User: My target is a nucleotidyltransferase domain-containing protein from Bacillaceae. Where does my minibinder sit on it?

Target: MEKHLLITSLRQSVKKINLPLDDISIYLFGSFGKSPSASDIDLLLIYDEKKISVSKILEIRKKLYANHKNISHLPLDISILNISEEREVNFIFHEKAIQLL

Starting binder: MAKKLSEEEIEEKLQELEEEIEKAAEKAKESDDEDEEEKVFSYVSNRILNFFSLFKNSGVSEDGAFKAYRFARAFLSRRFR

The two are predicted to dock like this:
Amino acid sequence: MEKHLLITSLRQSVKKINLPLDDISIYLFGSFGKSPSASDIDLLLIYDEKKISVSKILEIRKKLYANHKNISHLPLDISILNISEEREVNFIFHEKAIQLL
Amino acid sequence: MAKKLSEEEIEEKLQELEEEIEKAAEKAKESDDEDEEEKVFSYVSNRILNFFSLFKNSGVSEDGAFKAYRFARAFLSRRFR
Repeated sequence: MEKHLLITSLRQSVKKINLPLDDISIYLFGSFGKSPSASDIDLLLIYDEKKISVSKILEIRKKLYANHKNISHLPLDISILNISEEREVNFIFHEKAIQLL
Repeated sequence: MAKKLSEEEIEEKLQELEEEIEKAAEKAKESDDEDEEEKVFSYVSNRILNFFSLFKNSGVSEDGAFKAYRFARAFLSRRFR
């Protein structure tokens, strides 16, 4: 499958989950989209810890894993940071992450 | 003046963190309790962030500290999948 088609499918899958988009951002990072031989798909979830509980973000992660089986056989890995953690580590910058939503 | 960590010291601390994540993940799975899973995730996330700060303040380059952090986050992700 061409990588731009998979990225489009990932965006559509994320949209179907009906996430609270004001409080959660989702990014794609890692070798996928940057290498023809990528071995997995890496997503970064960033949530506002003042508005979204850890329980809720873990629930969202489970939904993303469950829906992924319909999109790709590549393993999915999901990293979760809150806004405060992202400010400290600058994950988006270091990984050149691409915003999906 | 921050102390510079050797490459061996960095690897040792990462190995200790991996063992901590593994033990925490095993306990969360055994409990089958959503509240415990939430507590373990929060605890481990904080431990990984503290190690990032330790590496930055110990003379490790920001890029090097981030690579260690990224590895630990990936390990956490796989163990809590």

Expert: Its second and third helices cover target helices and a strand, where hydrophobic patches lie among charged residues. All structures and binding effects here are computed predictions, not measurements.

User: What happens with the binder swaps Glu62→Lys/Tyr69→Phe?

Expert: Glu62 grazes target His94, and Tyr69 rests on target Val89 and Phe91. Predicted binding is greatly reduced, with no reliable placement. Either the charge reversal or the lost hydroxyl could be responsible.

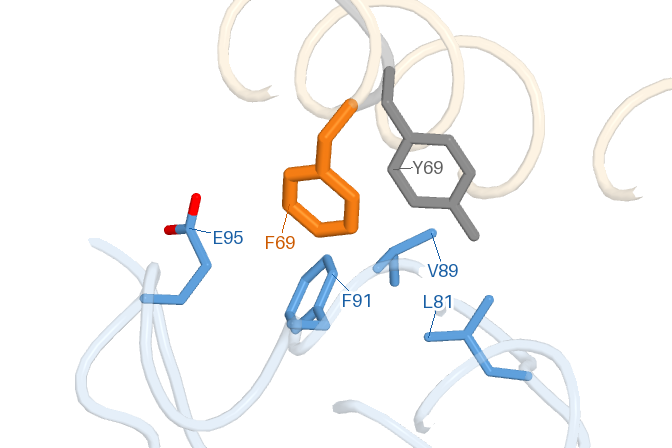
Tyr69→Phe, old side chain gray and new orange, with target Leu81, Val89, Phe91 and Glu95 in blue. These views use one predicted model apiece and draw its polar contacts as dashes; a bond that most other predictions lack is treated as absent in the text.

User: And Glu38→Asp/Phe41→Ser?

Expert: Glu38 lies against target Val54 and Ser55, while Phe41 covers target Val54, Leu58 and Ile80. This variant is predicted to bind far worse, and its position is uncertain. Serine probably leaves that hydrophobic patch unfilled.

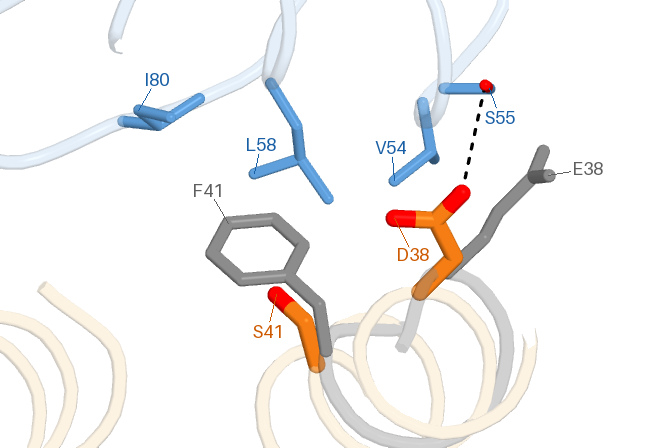
Glu38→Asp/Phe41→Ser beside target Val54, Ser55, Leu58 and Ile80.

User: What about Phe66→Leu/Phe80→Val?

Expert: Phe66 meets target Phe91, His94 and Glu95, and Phe80's backbone hydrogen-bonds to target Arg61. The pair is predicted to be strongly deleterious. No dependable complex emerges, perhaps because leucine cannot replace the ring's broad contact.

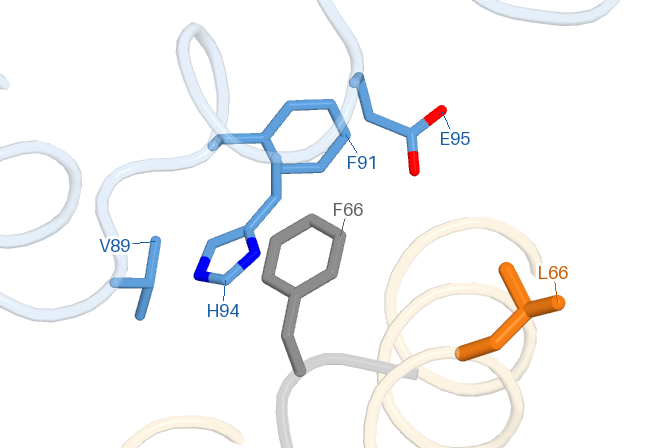
Phe66→Leu, overlaid on the earlier pose, with target Val89, Phe91, His94 and Glu95.

User: And Leu49→Phe/Phe66→Leu?

Expert: Leu49 touches target Glu88, and Phe66 the patch around target Phe91. Predicted binding is sharply reduced, without a settled pose. The recurring Phe66→Leu looks suspect, though it is never tested alone.

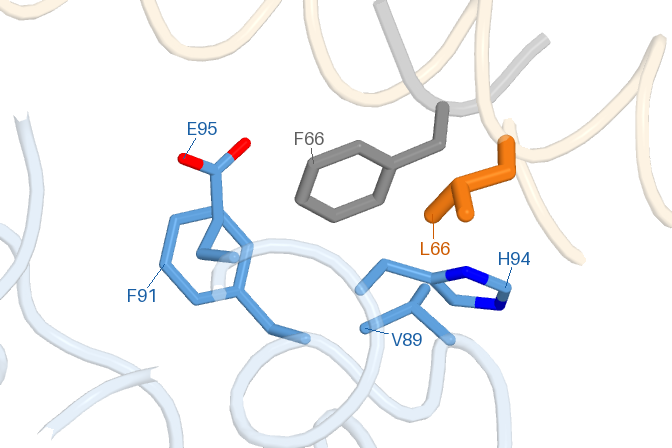
Phe66→Leu near target Val89, Phe91, His94 and Glu95.

User: How does Glu38→Tyr/Phe41→Leu fare?

Expert: Both original residues sit on the patch around target Val54. The variant is far inferior by the score and cannot be placed reliably. Leucine keeps the hydrophobic character, so ring shape may matter, or tyrosine may crowd the site.

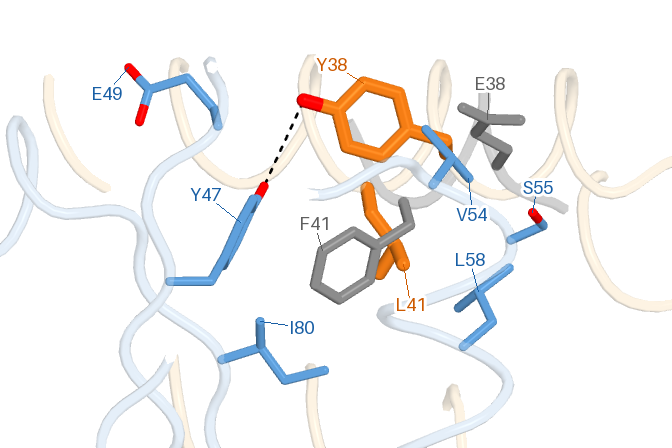
Glu38→Tyr/Phe41→Leu among target Tyr47, Glu49, Val54, Ser55, Leu58 and Ile80.

User: What of Arg70→Met/Phe80→Tyr?

Expert: Arg70 contacts target Phe29 and Phe91 and forms a salt bridge with Glu95; Phe80's backbone bonds to target Arg61. These swaps are predicted to weaken binding. Met70 touches target Phe91 and Glu95 without the bridge, and Tyr80 merely leans on Arg61. Those polar losses seem to outweigh new contacts from binder Glu37 to target Leu58 and binder Glu38 to target Ser55.

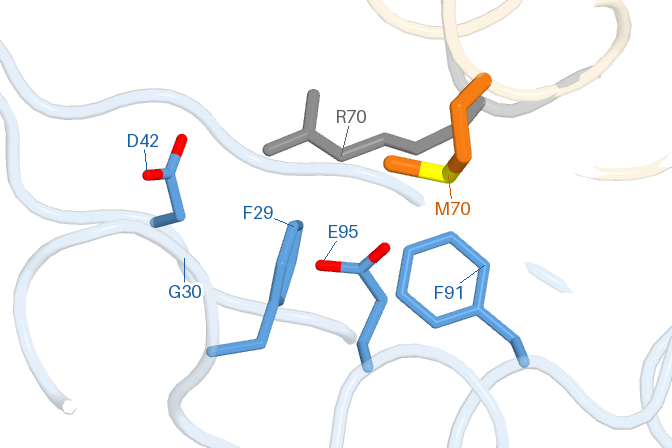
Arg70→Met with target Phe29, Phe91 and Glu95.

User: And Glu38→Asp/Phe66→Tyr?

Expert: Glu38 touches target Val54 and Ser55; Phe66 touches target Phe91, His94 and Glu95. The variant is predicted to bind worse. Both replacements keep those neighbors and add hydrogen bonds, to Ser55 and Glu95 respectively, so the contacts do not explain the decline.

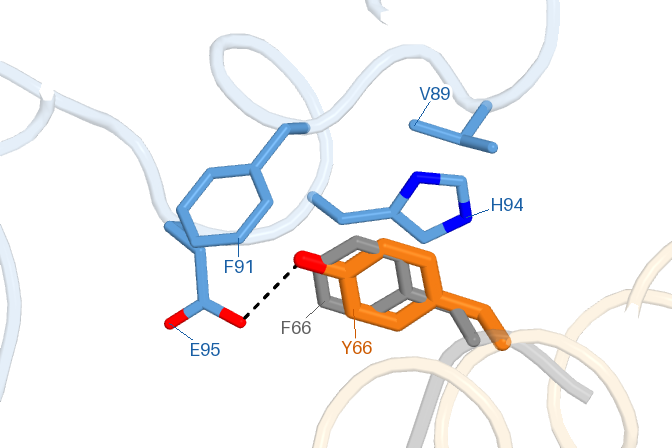
Phe66→Tyr beside target Val89, Phe91, His94 and Glu95.

User: What does Arg70→Tyr/Arg81→Gln do?

Expert: Arg70 pairs with target Glu95, while Arg81 pairs with target Asp77 and rests on Tyr65. Predicted binding is greatly reduced. Tyr70 keeps its neighbors and Gln81 hydrogen-bonds to target Tyr65, but both salt bridges vanish, as do binder Glu37's to target Arg61 and Lys62. A new bridge from binder Arg73 to target Glu85 apparently cannot compensate.

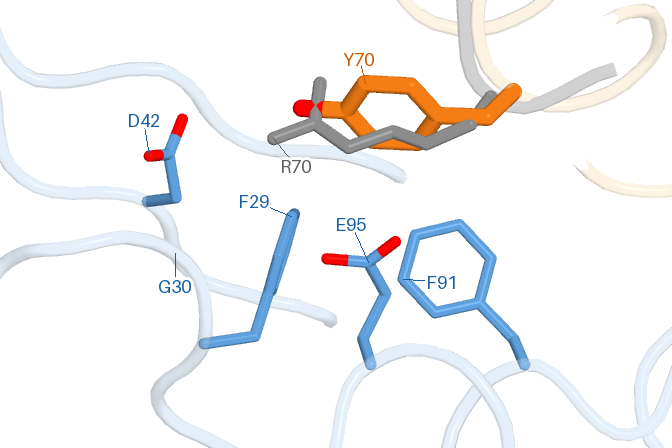
Arg70→Tyr near target Phe29, Phe91 and Glu95.

User: And Leu49→Ala/Arg70→Leu?

Expert: Leu49 meets target Glu88, and Arg70 bridges to target Glu95. The swaps are predicted to be severely deleterious, leaving no trustworthy pose. Lost packing and lost charge may both contribute.

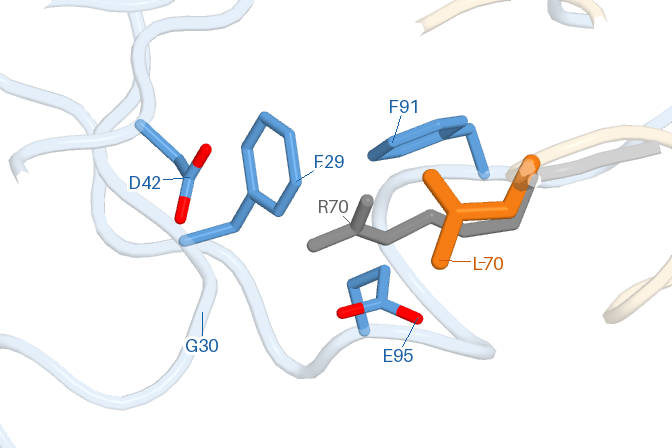
Arg70→Leu with target Phe29, Phe91 and Glu95.

User: How about Glu38→Leu/Ser45→Asn?

Expert: Glu38 rests on target Val54 and Ser55, and Ser45 brushes target Glu85. By the score, this is far inferior. Leu38 keeps the same neighbors, and Asn45 only skims target Ile80 and Glu85. Binder Ser53 gains a hydrogen bond to target Glu88, while binder Glu37 loses its bridge to target Arg61. These shifts hardly explain so large a drop.

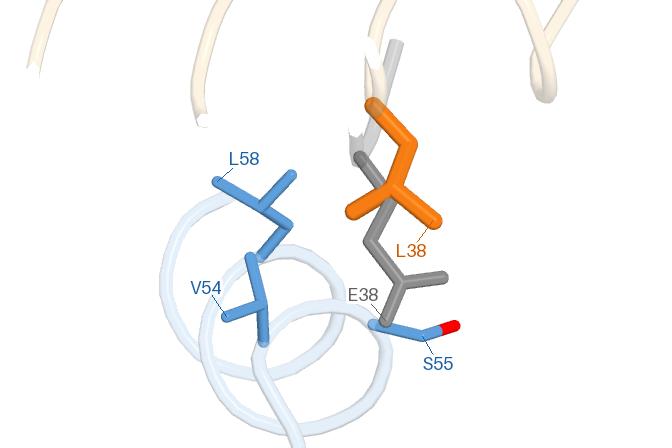
Glu38→Leu beside target Val54, Ser55 and Leu58.

User: And Ser53→Lys/Arg73→Leu?

Expert: Ser53 scarcely reaches target Glu88; Arg73 hydrogen-bonds to target Ile80's backbone and touches Leu81. Predicted binding is improved, so this replaces the start as the best design so far. Lys53 lies against target Glu88, Leu73 covers target Ser79, Leu81 and Phe91, and binder Tyr69 also reaches Leu81. The added packing plausibly outweighs losing the backbone bond and binder Glu37's bridge to target Arg61.

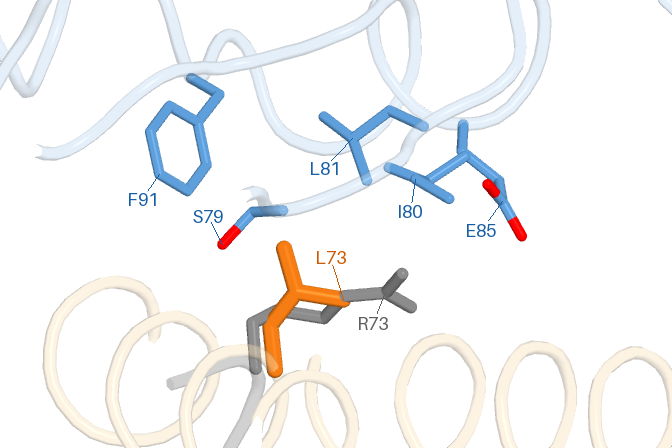
Arg73→Leu among target Ser79, Ile80, Leu81, Glu85 and Phe91.

User: From that design, what about Phe41→Pro/Glu62→Leu?

Expert: Phe41 covers target Val54, Leu58 and Ile80, and Glu62 now rests on target His94. The variant is predicted to bind far worse, with no clear placement. Proline likely disturbs the second helix besides removing the ring.

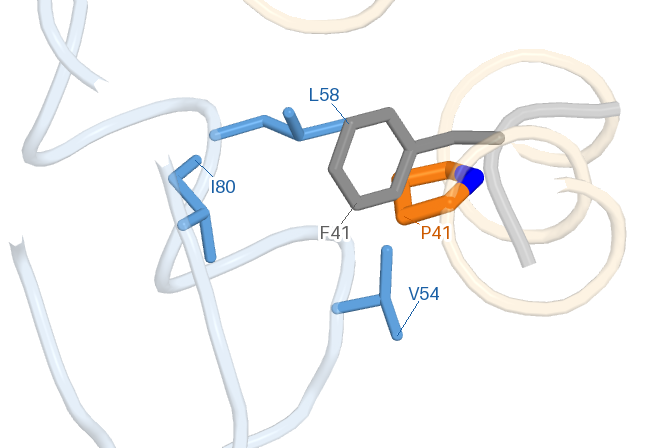
Phe41→Pro, overlaid on the earlier pose, with target Val54, Leu58 and Ile80.

User: And Phe52→Leu/Arg70→Phe?

Expert: Phe52 touches target Val89; Arg70 lies along target Phe29 and Phe91 and pairs with Glu95. This is predicted to weaken binding greatly, and the pose is unresolved. Losing the salt bridge may again matter, as may the smaller side chain at 52.

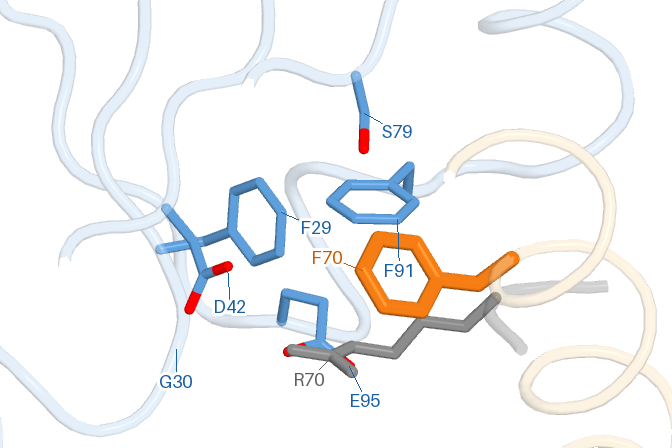
Arg70→Phe near target Phe29, Ser79, Phe91 and Glu95.

User: What happens with Leu73→Lys/Phe80→Leu?

Expert: Leu73 covers target Ser79, Leu81 and Phe91, and Phe80's backbone bonds to target Arg61. The pair is predicted to be beneficial and is carried into the best design so far. Lys73 restores the hydrogen bond to target Ile80's backbone, while Leu80 only grazes Arg61. Binder Ser77 gains a hydrogen bond to target Tyr65, and binder Arg78 meets target Asp77. This polar network may explain the gain, though neither swap is isolated.

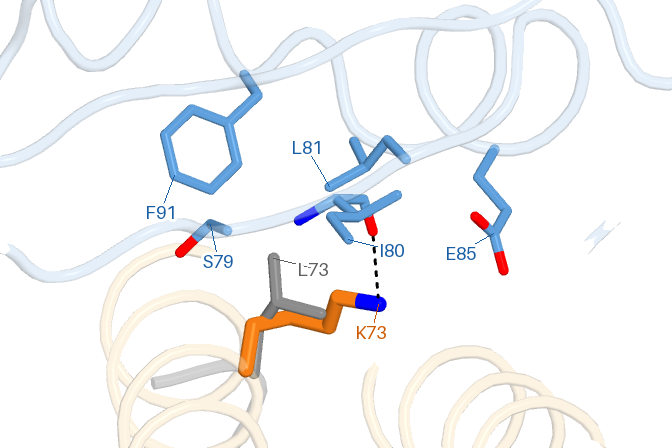
Leu73→Lys with target Ser79, Ile80, Leu81, Glu85 and Phe91.

User: And Glu37→Gln/Arg81→Tyr?

Expert: Glu37 touches target Leu58 and pairs with Lys62. Arg81 meets target Tyr65, Leu76's backbone and the charge of Asp77. Predicted binding is reduced. Gln37 holds no lasting contact, Tyr81 rests on target Arg61 and Tyr65, and the new contacts of binder Ser77 and Arg78 disappear. Removing both charge pairs is the likely cost.

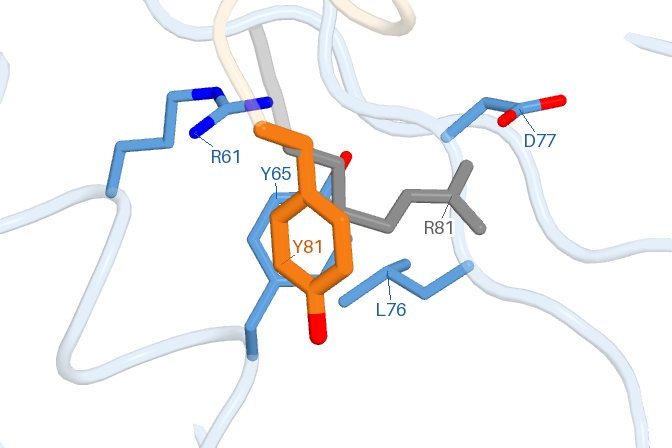
Arg81→Tyr beside target Arg61, Tyr65, Leu76 and Asp77.

User: What about Glu37→Arg/Phe66→Glu?

Expert: Glu37 pairs with target Lys62, and Phe66 sits on target Phe91, His94 and Glu95. The variant is predicted to bind far worse and lacks a credible pose. Repulsion is plausible, with arginine near target Lys62 and glutamate near target Glu95.

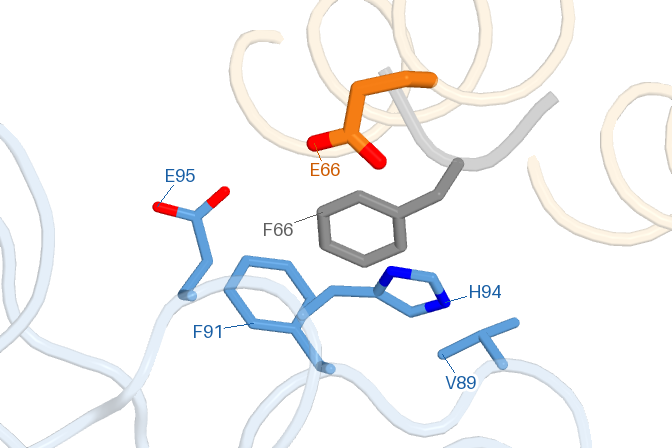
Phe66→Glu, overlaid on the earlier pose, with target Val89, Phe91, His94 and Glu95.

User: Which design is best overall?

Expert: The one carrying Ser53→Lys/Arg73→Lys/Phe80→Leu. It is predicted to bind far better than the start, with a confidently modelled interface.

Final binder: MAKKLSEEEIEEKLQELEEEIEKAAEKAKESDDEDEEEKVFSYVSNRILNFFKLFKNSGVSEDGAFKAYRFAKAFLSRRLR

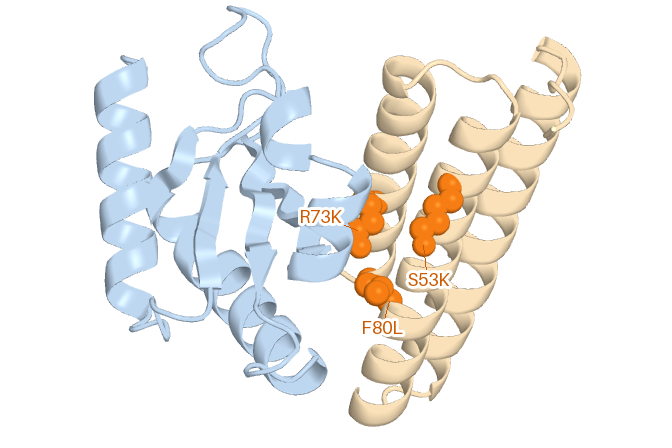
The final complex, target pale blue and binder pale orange, with changed side chains as orange spheres.

User: So what does this target want from a binder?

Expert: The predictions favor aromatic anchors: binder Phe41 on target Val54, Leu58 and Ile80, and binder Phe52, Phe66 and Tyr69 around target Val89 and Phe91. Complementary charges surround them, with binder Glu34 and Glu37 facing target Lys62, binder Arg70 facing target Glu95, and binder Arg78 and Arg81 facing target Asp77. The favored design also has lysines at 53, against target Glu88, and 73, bonding to target Ile80's backbone, while position 80 needs no ring.

Because the swaps come in pairs, individual effects remain inferences. Still, the predictions argue against shrinking the anchors, replacing binder Glu38, putting proline in the second helix, or removing the charges at binder positions 37, 70 and 81.